Mutating a minibinder against a Stage 0 sporulation protein A homolog

The target is a Stage 0 sporulation protein A homolog from the Terrabacteria group.

Target sequence: MQYTILIVDDEPDLVRMLSDHFSMLGYLTLTAGNYDEAVRQAERLPDLIVLDVSMPGKDGLEVCRAIRDFVPCPILFLTARVEDADKLRGFAAGGDDYVAKPFSIDELEARVAAHIRRETRAQRATRVHFSGDVTIDYGARAVFVRGEPLPLAKKEFEIVEFLSNHRGQVFDKERIYERLWGYESEGSSAVVAEHIKRIRSKLEKAGADRQIETIWGVGYRWKR

Starting minibinder: HPRYTNAELLEILGRIIGFFARLLQKYLDIAREYGAPPEVRLNIRVEAENLASYQRRYRAVAAQ

Predicted starting complex, target first:
């Protein structure tokens, strides 16, 4: 699975440089130059957000307030001052971090990698999710129905993994497609519906309860 | 599987070097015109190290 980083800063050249840097390292990057773009891009649920505190107009703290309730990923704040770091402690959730400007690019890279590595270890530590008759083993990348293996294609498992890690959240086809196929893919998001049909058919034939719900006109979610 | 060819990597690294070179020059110009208080000196040091880091990466890829 490819990890996505949202980069939020009002300086276009800095955003471009950071996007180039992390893309070269294998991350998918999303970018935002202001509050409105940041809130919109955060709805794509990136795996980590690099968030500049000092933006003109509505600043990075206002962005954090707007997105904290629906964004579960770590936020790495870029801050110019120690005073801002103290204020950030009032907004930061566990797992958040900060880096002072000016920053070493090597330090920023290392902190991003460490947070991604910690999130990966946390996923492996939970290892198994039980959802009615269905067992999802994230470490083994396998699904079972009442103890019997359910054969899934690679992309079918990736959809199951993505939705079940965000239980109760609704994602439209385009969002699922972008996350699992990438932003530069030339295919159509219609393939998401085809994969979900195959997953549902396999689950039903195995005798499992309904796991993936369609929210008509909106998208798909894994049941709670 | 490498995501980028060496040629693509050199192009990306070149853009990043250009960014840090311009940023460093900006702070050197500020220091020349307005003086170098501790925060300006910090920016010069950090951005010079960033530039050097990327110049080393460029040379490493170019040597392959």

All structures and outcomes here are computed predictions, not measurements.

1. Q: What happens when the binder takes Tyr4His, Leu13Phe and Tyr54Lys together? A: Predicted binding is much weaker than for the starting design. Originally, Tyr4 in the opening loop rests against target Ser23 and Met24, and Leu13 in helix 1 also meets Met24. Tyr54 in helix 2 hydrogen-bonds to target His21 and lies against it and Ile105. The candidate cannot be placed reliably, so its new contacts are unknown, and the starting design remains the best so far.

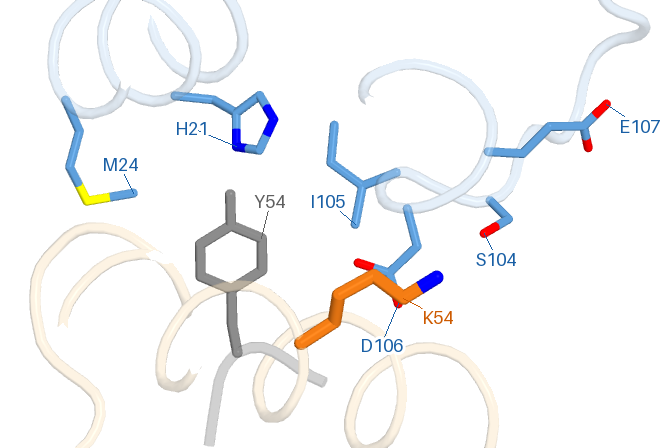
Tyr54Lys overlaid on the earlier pose near target His21 and Ile105, with the old side chain gray, the new one orange and target residues blue. Each close-up shows one of several predicted models, with close polar atoms joined by dashes; the text goes by what most predictions agree on, which may be fewer bonds.

2. Q: How does the binder fare with Tyr4Leu, Arg15His and Phe20Tyr? A: This set is predicted to be very damaging. Leu4 keeps target Met24 but loses Ser23. In helix 1, Arg15 had a salt bridge to target Asp20, whereas the shorter, mostly neutral histidine only grazes target Arg16. Phe20 touched target Met17 and Ile105, and the more polar tyrosine retains only Met17. Binder Asn50 also slips off target Ser104. Any of these losses could contribute.

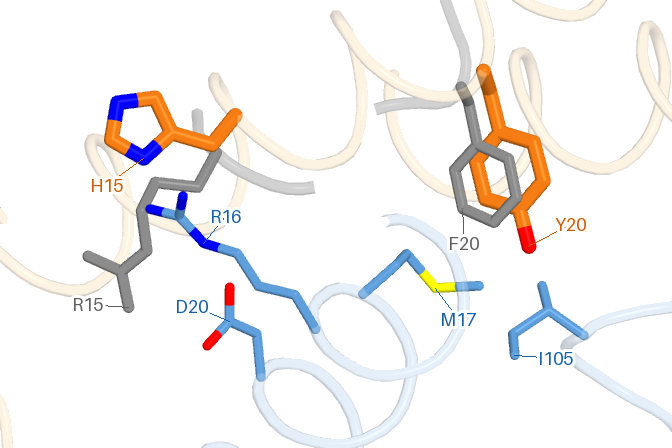
Phe20Tyr and Arg15His with target Arg16, Met17, Asp20 and Ile105.

3. Q: What about Arg15Glu, Phe19Gly and Glu47Ile? A: The candidate is expected to be a weaker binder. Glu15 puts a negative charge beside target Asp20, replacing attraction with likely repulsion. Phe19 in helix 1 covered target Asp13, Leu14 and Met17, which glycine has no side chain to reach. Ile47 in helix 2 gives up the glutamate's faint touch on target Pro102, and binder Ile16 loses contact with Asp20.

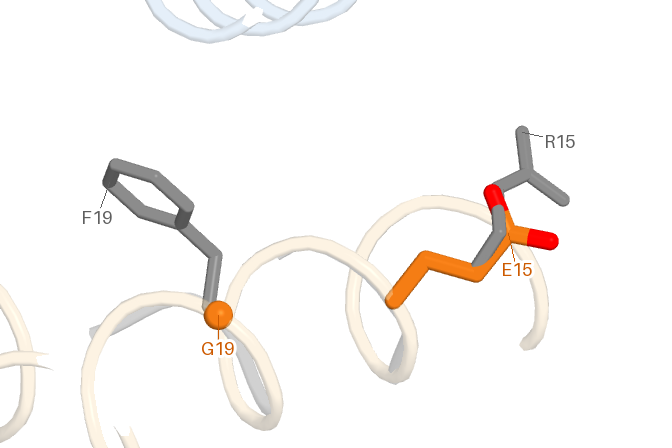
Phe19Gly and Arg15Glu, with the old binder overlaid on the new pose and no target residue near enough to draw.

4. Q: Where do Leu13Phe, Ile16Phe and Asn50Asp lead? A: By the model, this candidate is far less likely to bind, and no dependable pose emerges. Ile16 normally fits against target Met17, Asp20 and His21, next to Leu13 on Met24, so larger rings might crowd this patch. Asn50 in helix 2 hydrogen-bonds to the backbone of target Phe103 and Ile105. Aspartate lacks its amide hydrogen donor and adds a negative charge. Both explanations are plausible, but neither is tested separately.

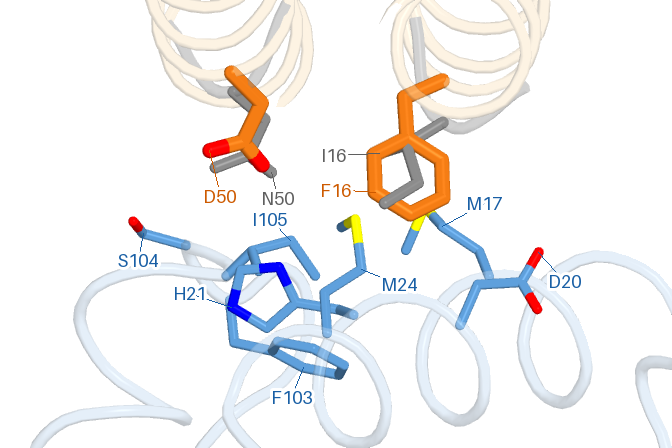
Ile16Phe and Asn50Asp with target Met17, Asp20, His21, Phe103 and Ile105.

5. Q: What is the effect of Arg3Ile, Tyr4Glu and Leu9Ile, near the binder's N-terminus? A: The design is predicted to bind worse. Arg3 brushed target Gln2, Ser23, Gly26 and Tyr27, while Ile3 settles on Met24. Glu4 abandons the tyrosine's contacts with Ser23 and Met24, and Ile9 in helix 1 only skims the methionine that leucine pressed against. The new contact at position 3 apparently does not offset the other changes.

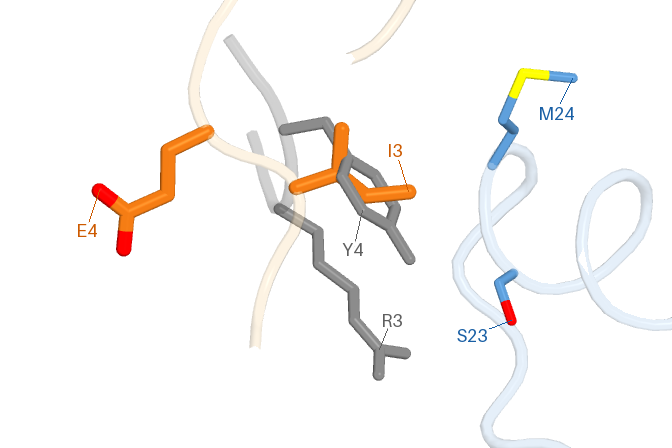
Arg3Ile and Tyr4Glu beside target Ser23 and Met24, with the old binder overlaid on the new pose.

6. Q: What does Tyr4His do alone? A: It is predicted to be tolerated, with about the same outcome as the starting design, which stays the best so far. The smaller ring makes only glancing contact with target Ser23 and Met24. That suggests the tyrosine's closer packing is dispensable, and that this mutation alone does not account for candidate 1.

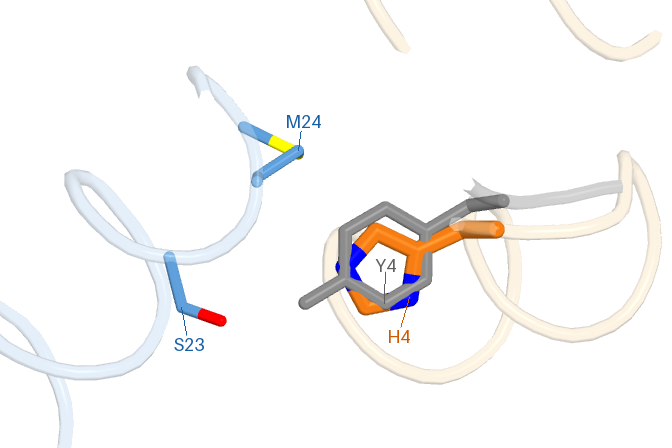
Tyr4His next to target Ser23 and Met24.

7. Q: How do Ile12Asn, Phe19Ala and Phe20Ile play out in helix 1? A: Predicted binding is far weaker, and the model finds no convincing arrangement for the pair. Ile12 lay against target Asp20 and Met24, Phe19 against Asp13, Leu14 and Met17, and Phe20 against Met17 and Ile105. Making the first polar and shrinking the others probably strips away much of the helix's hydrophobic face, though their individual shares are unknown.

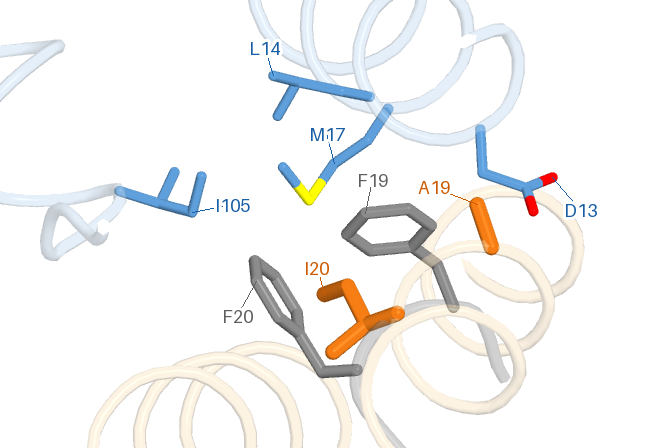
Phe19Ala and Phe20Ile with target Asp13, Leu14, Met17 and Ile105.

8. Q: And Tyr54Met by itself? A: This mutation is predicted to be very damaging to the starting design. Methionine is hydrophobic and flexible, but has neither the ring that lay against target His21 and Ile105 nor the hydroxyl for the His21 hydrogen bond. Those losses may matter in this particular sequence, although there is no trustworthy pose to show what the methionine does.

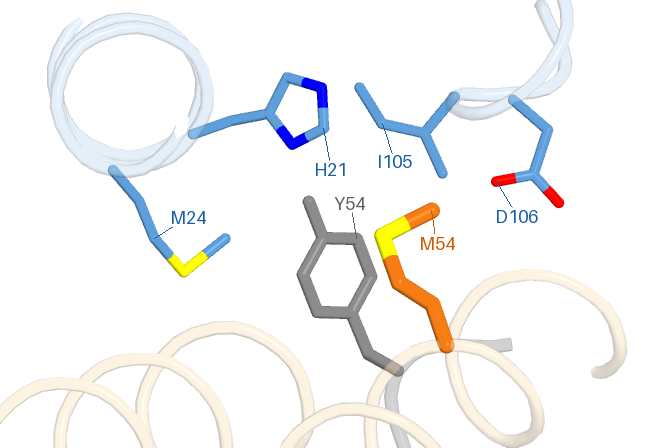
Tyr54Met overlaid on the earlier pose, near target His21, Met24, Ile105 and Asp106.

9. Q: What follows from Ile12Met, Leu13Phe and Arg57Glu? A: The candidate is expected to be a much weaker binder. Met12 still meets target Asp20 and Met24, and Phe13 still meets Met24. In helix 2, however, Glu57 loses the arginine's salt bridges to target Asp106 and Glu109. The binder shifts, giving up the hydrogen bond from its Ser53 to Asp106 and the contact of its Asn50 with target Ser104. Charge reversal facing an acidic patch is the natural suspect, but the bulkier helix 1 residues could also move the pose.

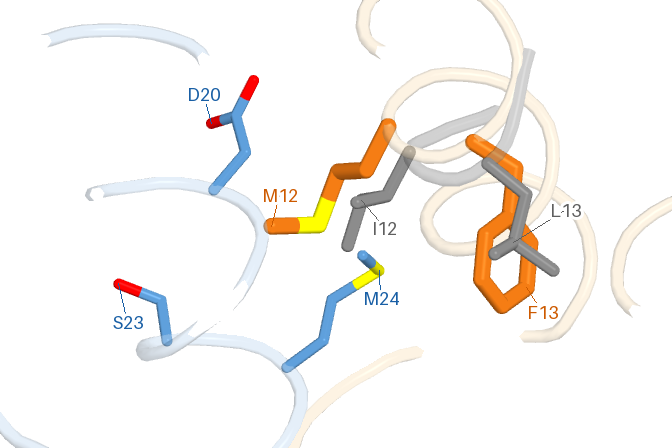
Ile12Met and Leu13Phe with target Asp20, Ser23 and Met24.

10. Q: How does the combination of Leu9Met, Phe19Ala and Asn43Arg turn out? A: It is predicted to bind worse. Met9 preserves the contact with target Met24, and Arg43 in helix 2 preserves the one with Pro102. Ala19 is too short to reach target Asp13, Leu14 and Met17. That is the clearest loss, and it fits candidates 3 and 7, although Phe19 is never changed alone.

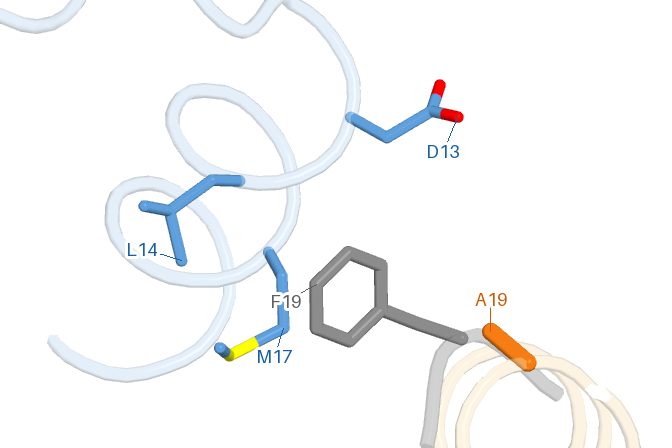
Phe19Ala with target Asp13, Leu14 and Met17.

11. Q: What does Arg15Glu do without other mutations? A: The model makes binding much less likely and cannot settle on a pose. The salt bridge to target Asp20 is no longer possible, and like charges would face each other, a reasonable explanation for the drop. Candidate 3 includes this mutation yet suffers less, a difference the contacts do not explain.

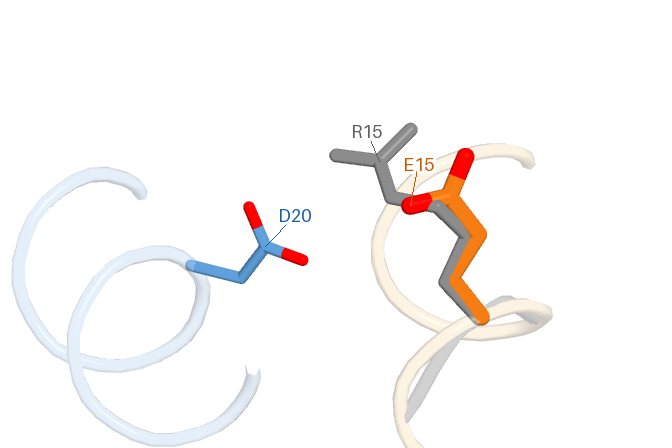
Arg15Glu overlaid on the earlier pose beside target Asp20.

12. Q: What comes of combining Tyr4His, Glu47Asn and Tyr54Met? A: The set is predicted to be advantageous, and all three mutations are carried forward in the new best design so far. His4 now hydrogen-bonds to the backbone of target Ser23. Asn47 drops the marginal contact with target Pro102, and Met54 lies against His21 without the tyrosine's hydrogen bond or its reach to Ile105. Tyr4His alone was neutral and Tyr54Met alone was predicted to be very damaging, so context evidently matters. Removing a negative charge at position 47 might help near an acidic target surface, but no candidate isolates that change.

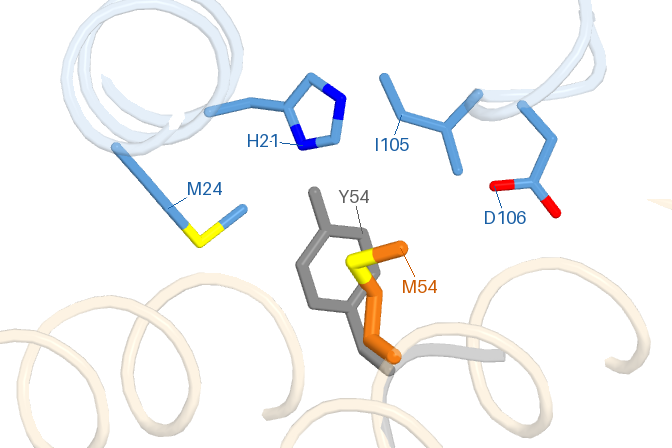
Tyr54Met with target His21, Met24, Ile105 and Asp106.

13. Q: How does this design respond to Arg15Leu? A: Predicted binding is much weaker, with no credible pose. Leucine brings no repelling charge, but it cannot form a salt bridge with target Asp20 either. Together with the glutamate and histidine candidates, this suggests that the position needs the attraction arginine provides, and that merely avoiding a negative charge is not enough.

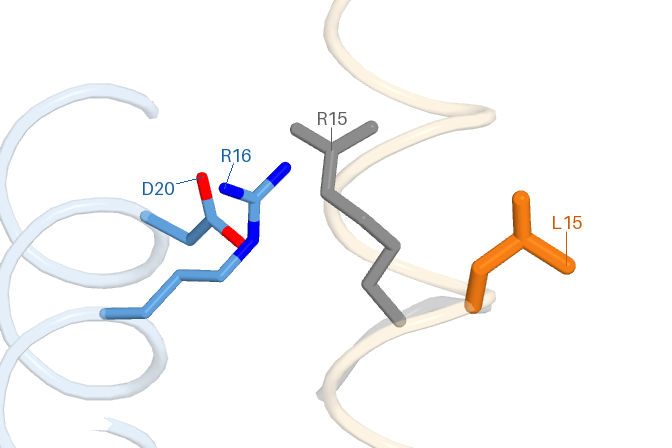
Arg15Leu overlaid on the earlier pose near target Arg16 and Asp20.

14. Q: What about Arg3Ser in the opening loop? A: The candidate is predicted to bind far worse. In the best design so far, Arg3 rests against target Gly26, which a short serine would struggle to reach. The mutant's placement is too uncertain to check this, and such a modest contact does not readily explain so large an effect.

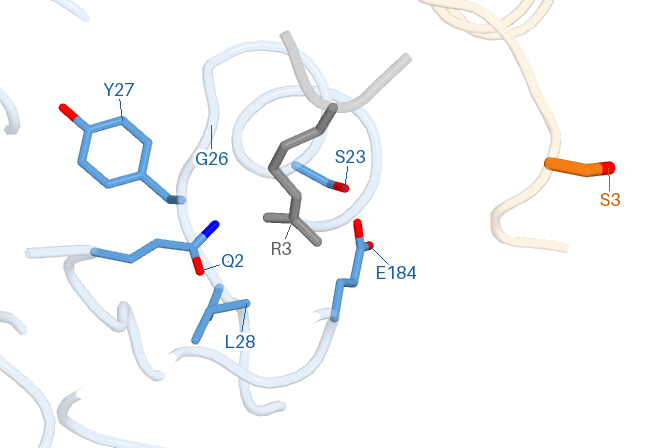
Arg3Ser overlaid on the earlier pose, near target Gln2, Ser23, Gly26 and Tyr27.

15. Q: What happens with Arg3Asn, His4Tyr and Leu42His? A: By the model, the result is much less likely to bind. Asn3 leaves target Gly26, which binder His1 now touches. Tyr4 regains its packing against target Ser23 and Met24 but gives up the histidine's backbone hydrogen bond. His42 in helix 2 meets target Pro102 as leucine did, while binder Asn50 loses Ser104. Given candidate 14, replacing Arg3 may be part of the cost.

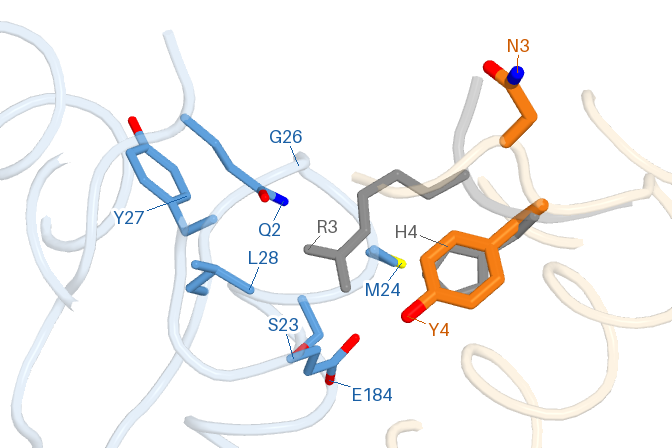
His4Tyr and Arg3Asn with target Ser23, Met24 and Gly26.

16. Q: What does His1Ser do at the binder's N-terminus? A: This candidate is expected to be a stronger binder, and the mutation is kept. Neither histidine nor serine makes a lasting contact with the target here, so the contacts at this position do not explain the gain. An indirect effect on the opening loop is possible.

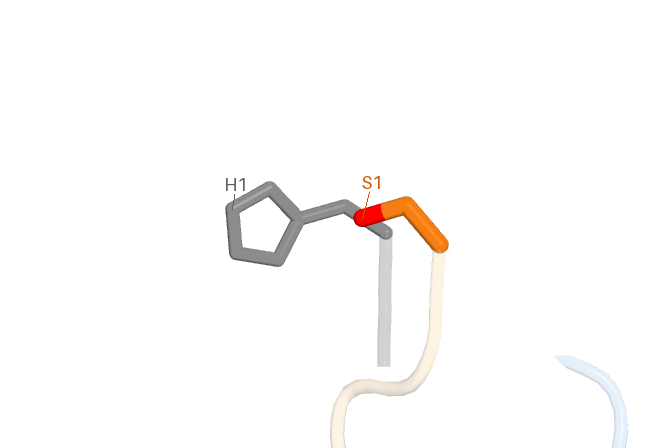
His1Ser, with no target residue near enough to draw.

The best design overall is candidate 16, which carries His1Ser, Tyr4His, Glu47Asn and Tyr54Met. It has a confidently modelled interface and is predicted to bind better than the starting design.

Final minibinder: SPRHTNAELLEILGRIIGFFARLLQKYLDIAREYGAPPEVRLNIRVNAENLASMQRRYRAVAAQ

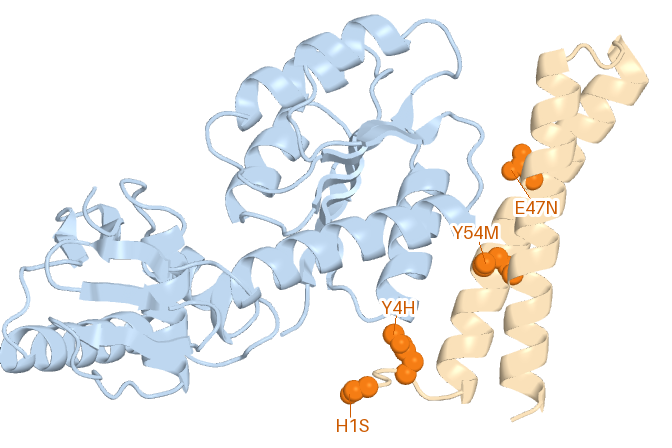
The whole final complex, with the target pale blue, the binder pale orange and side chains that differ from the start as orange spheres.

So what does this target want? The predictions favor a hydrophobic face on binder helix 1. Leu9, Ile12 and Leu13 gather around target Met24, Ile16 lies against Met17, Asp20 and His21, and the rings of Phe19 and Phe20 cover Met17 and reach Leu14 and Ile105, respectively. They also favor positive charges opposite the target's acids: Arg15 for Asp20, the best-supported preference, and Arg57 for Asp106 and Glu109.

On helix 2, the favored design sets Leu42 against target Arg81 and Pro102, with Asn43 and Val46 also meeting that proline. Asn50 offers an amide to the backbone of target Phe103 and Ile105, and Ser53 a hydroxyl to Asp106. Position 54 faces target His21 with tyrosine or methionine, the latter favored only alongside His4 and Asn47.

The predictions argue against replacing Arg15, and against shortening Arg3, even though neither Arg3 nor His4 is among the final model's main contacts. On weaker evidence from combined mutations, they also disfavor acids at positions 50 and 57, small residues at 19, and phenylalanine at 13 or 16.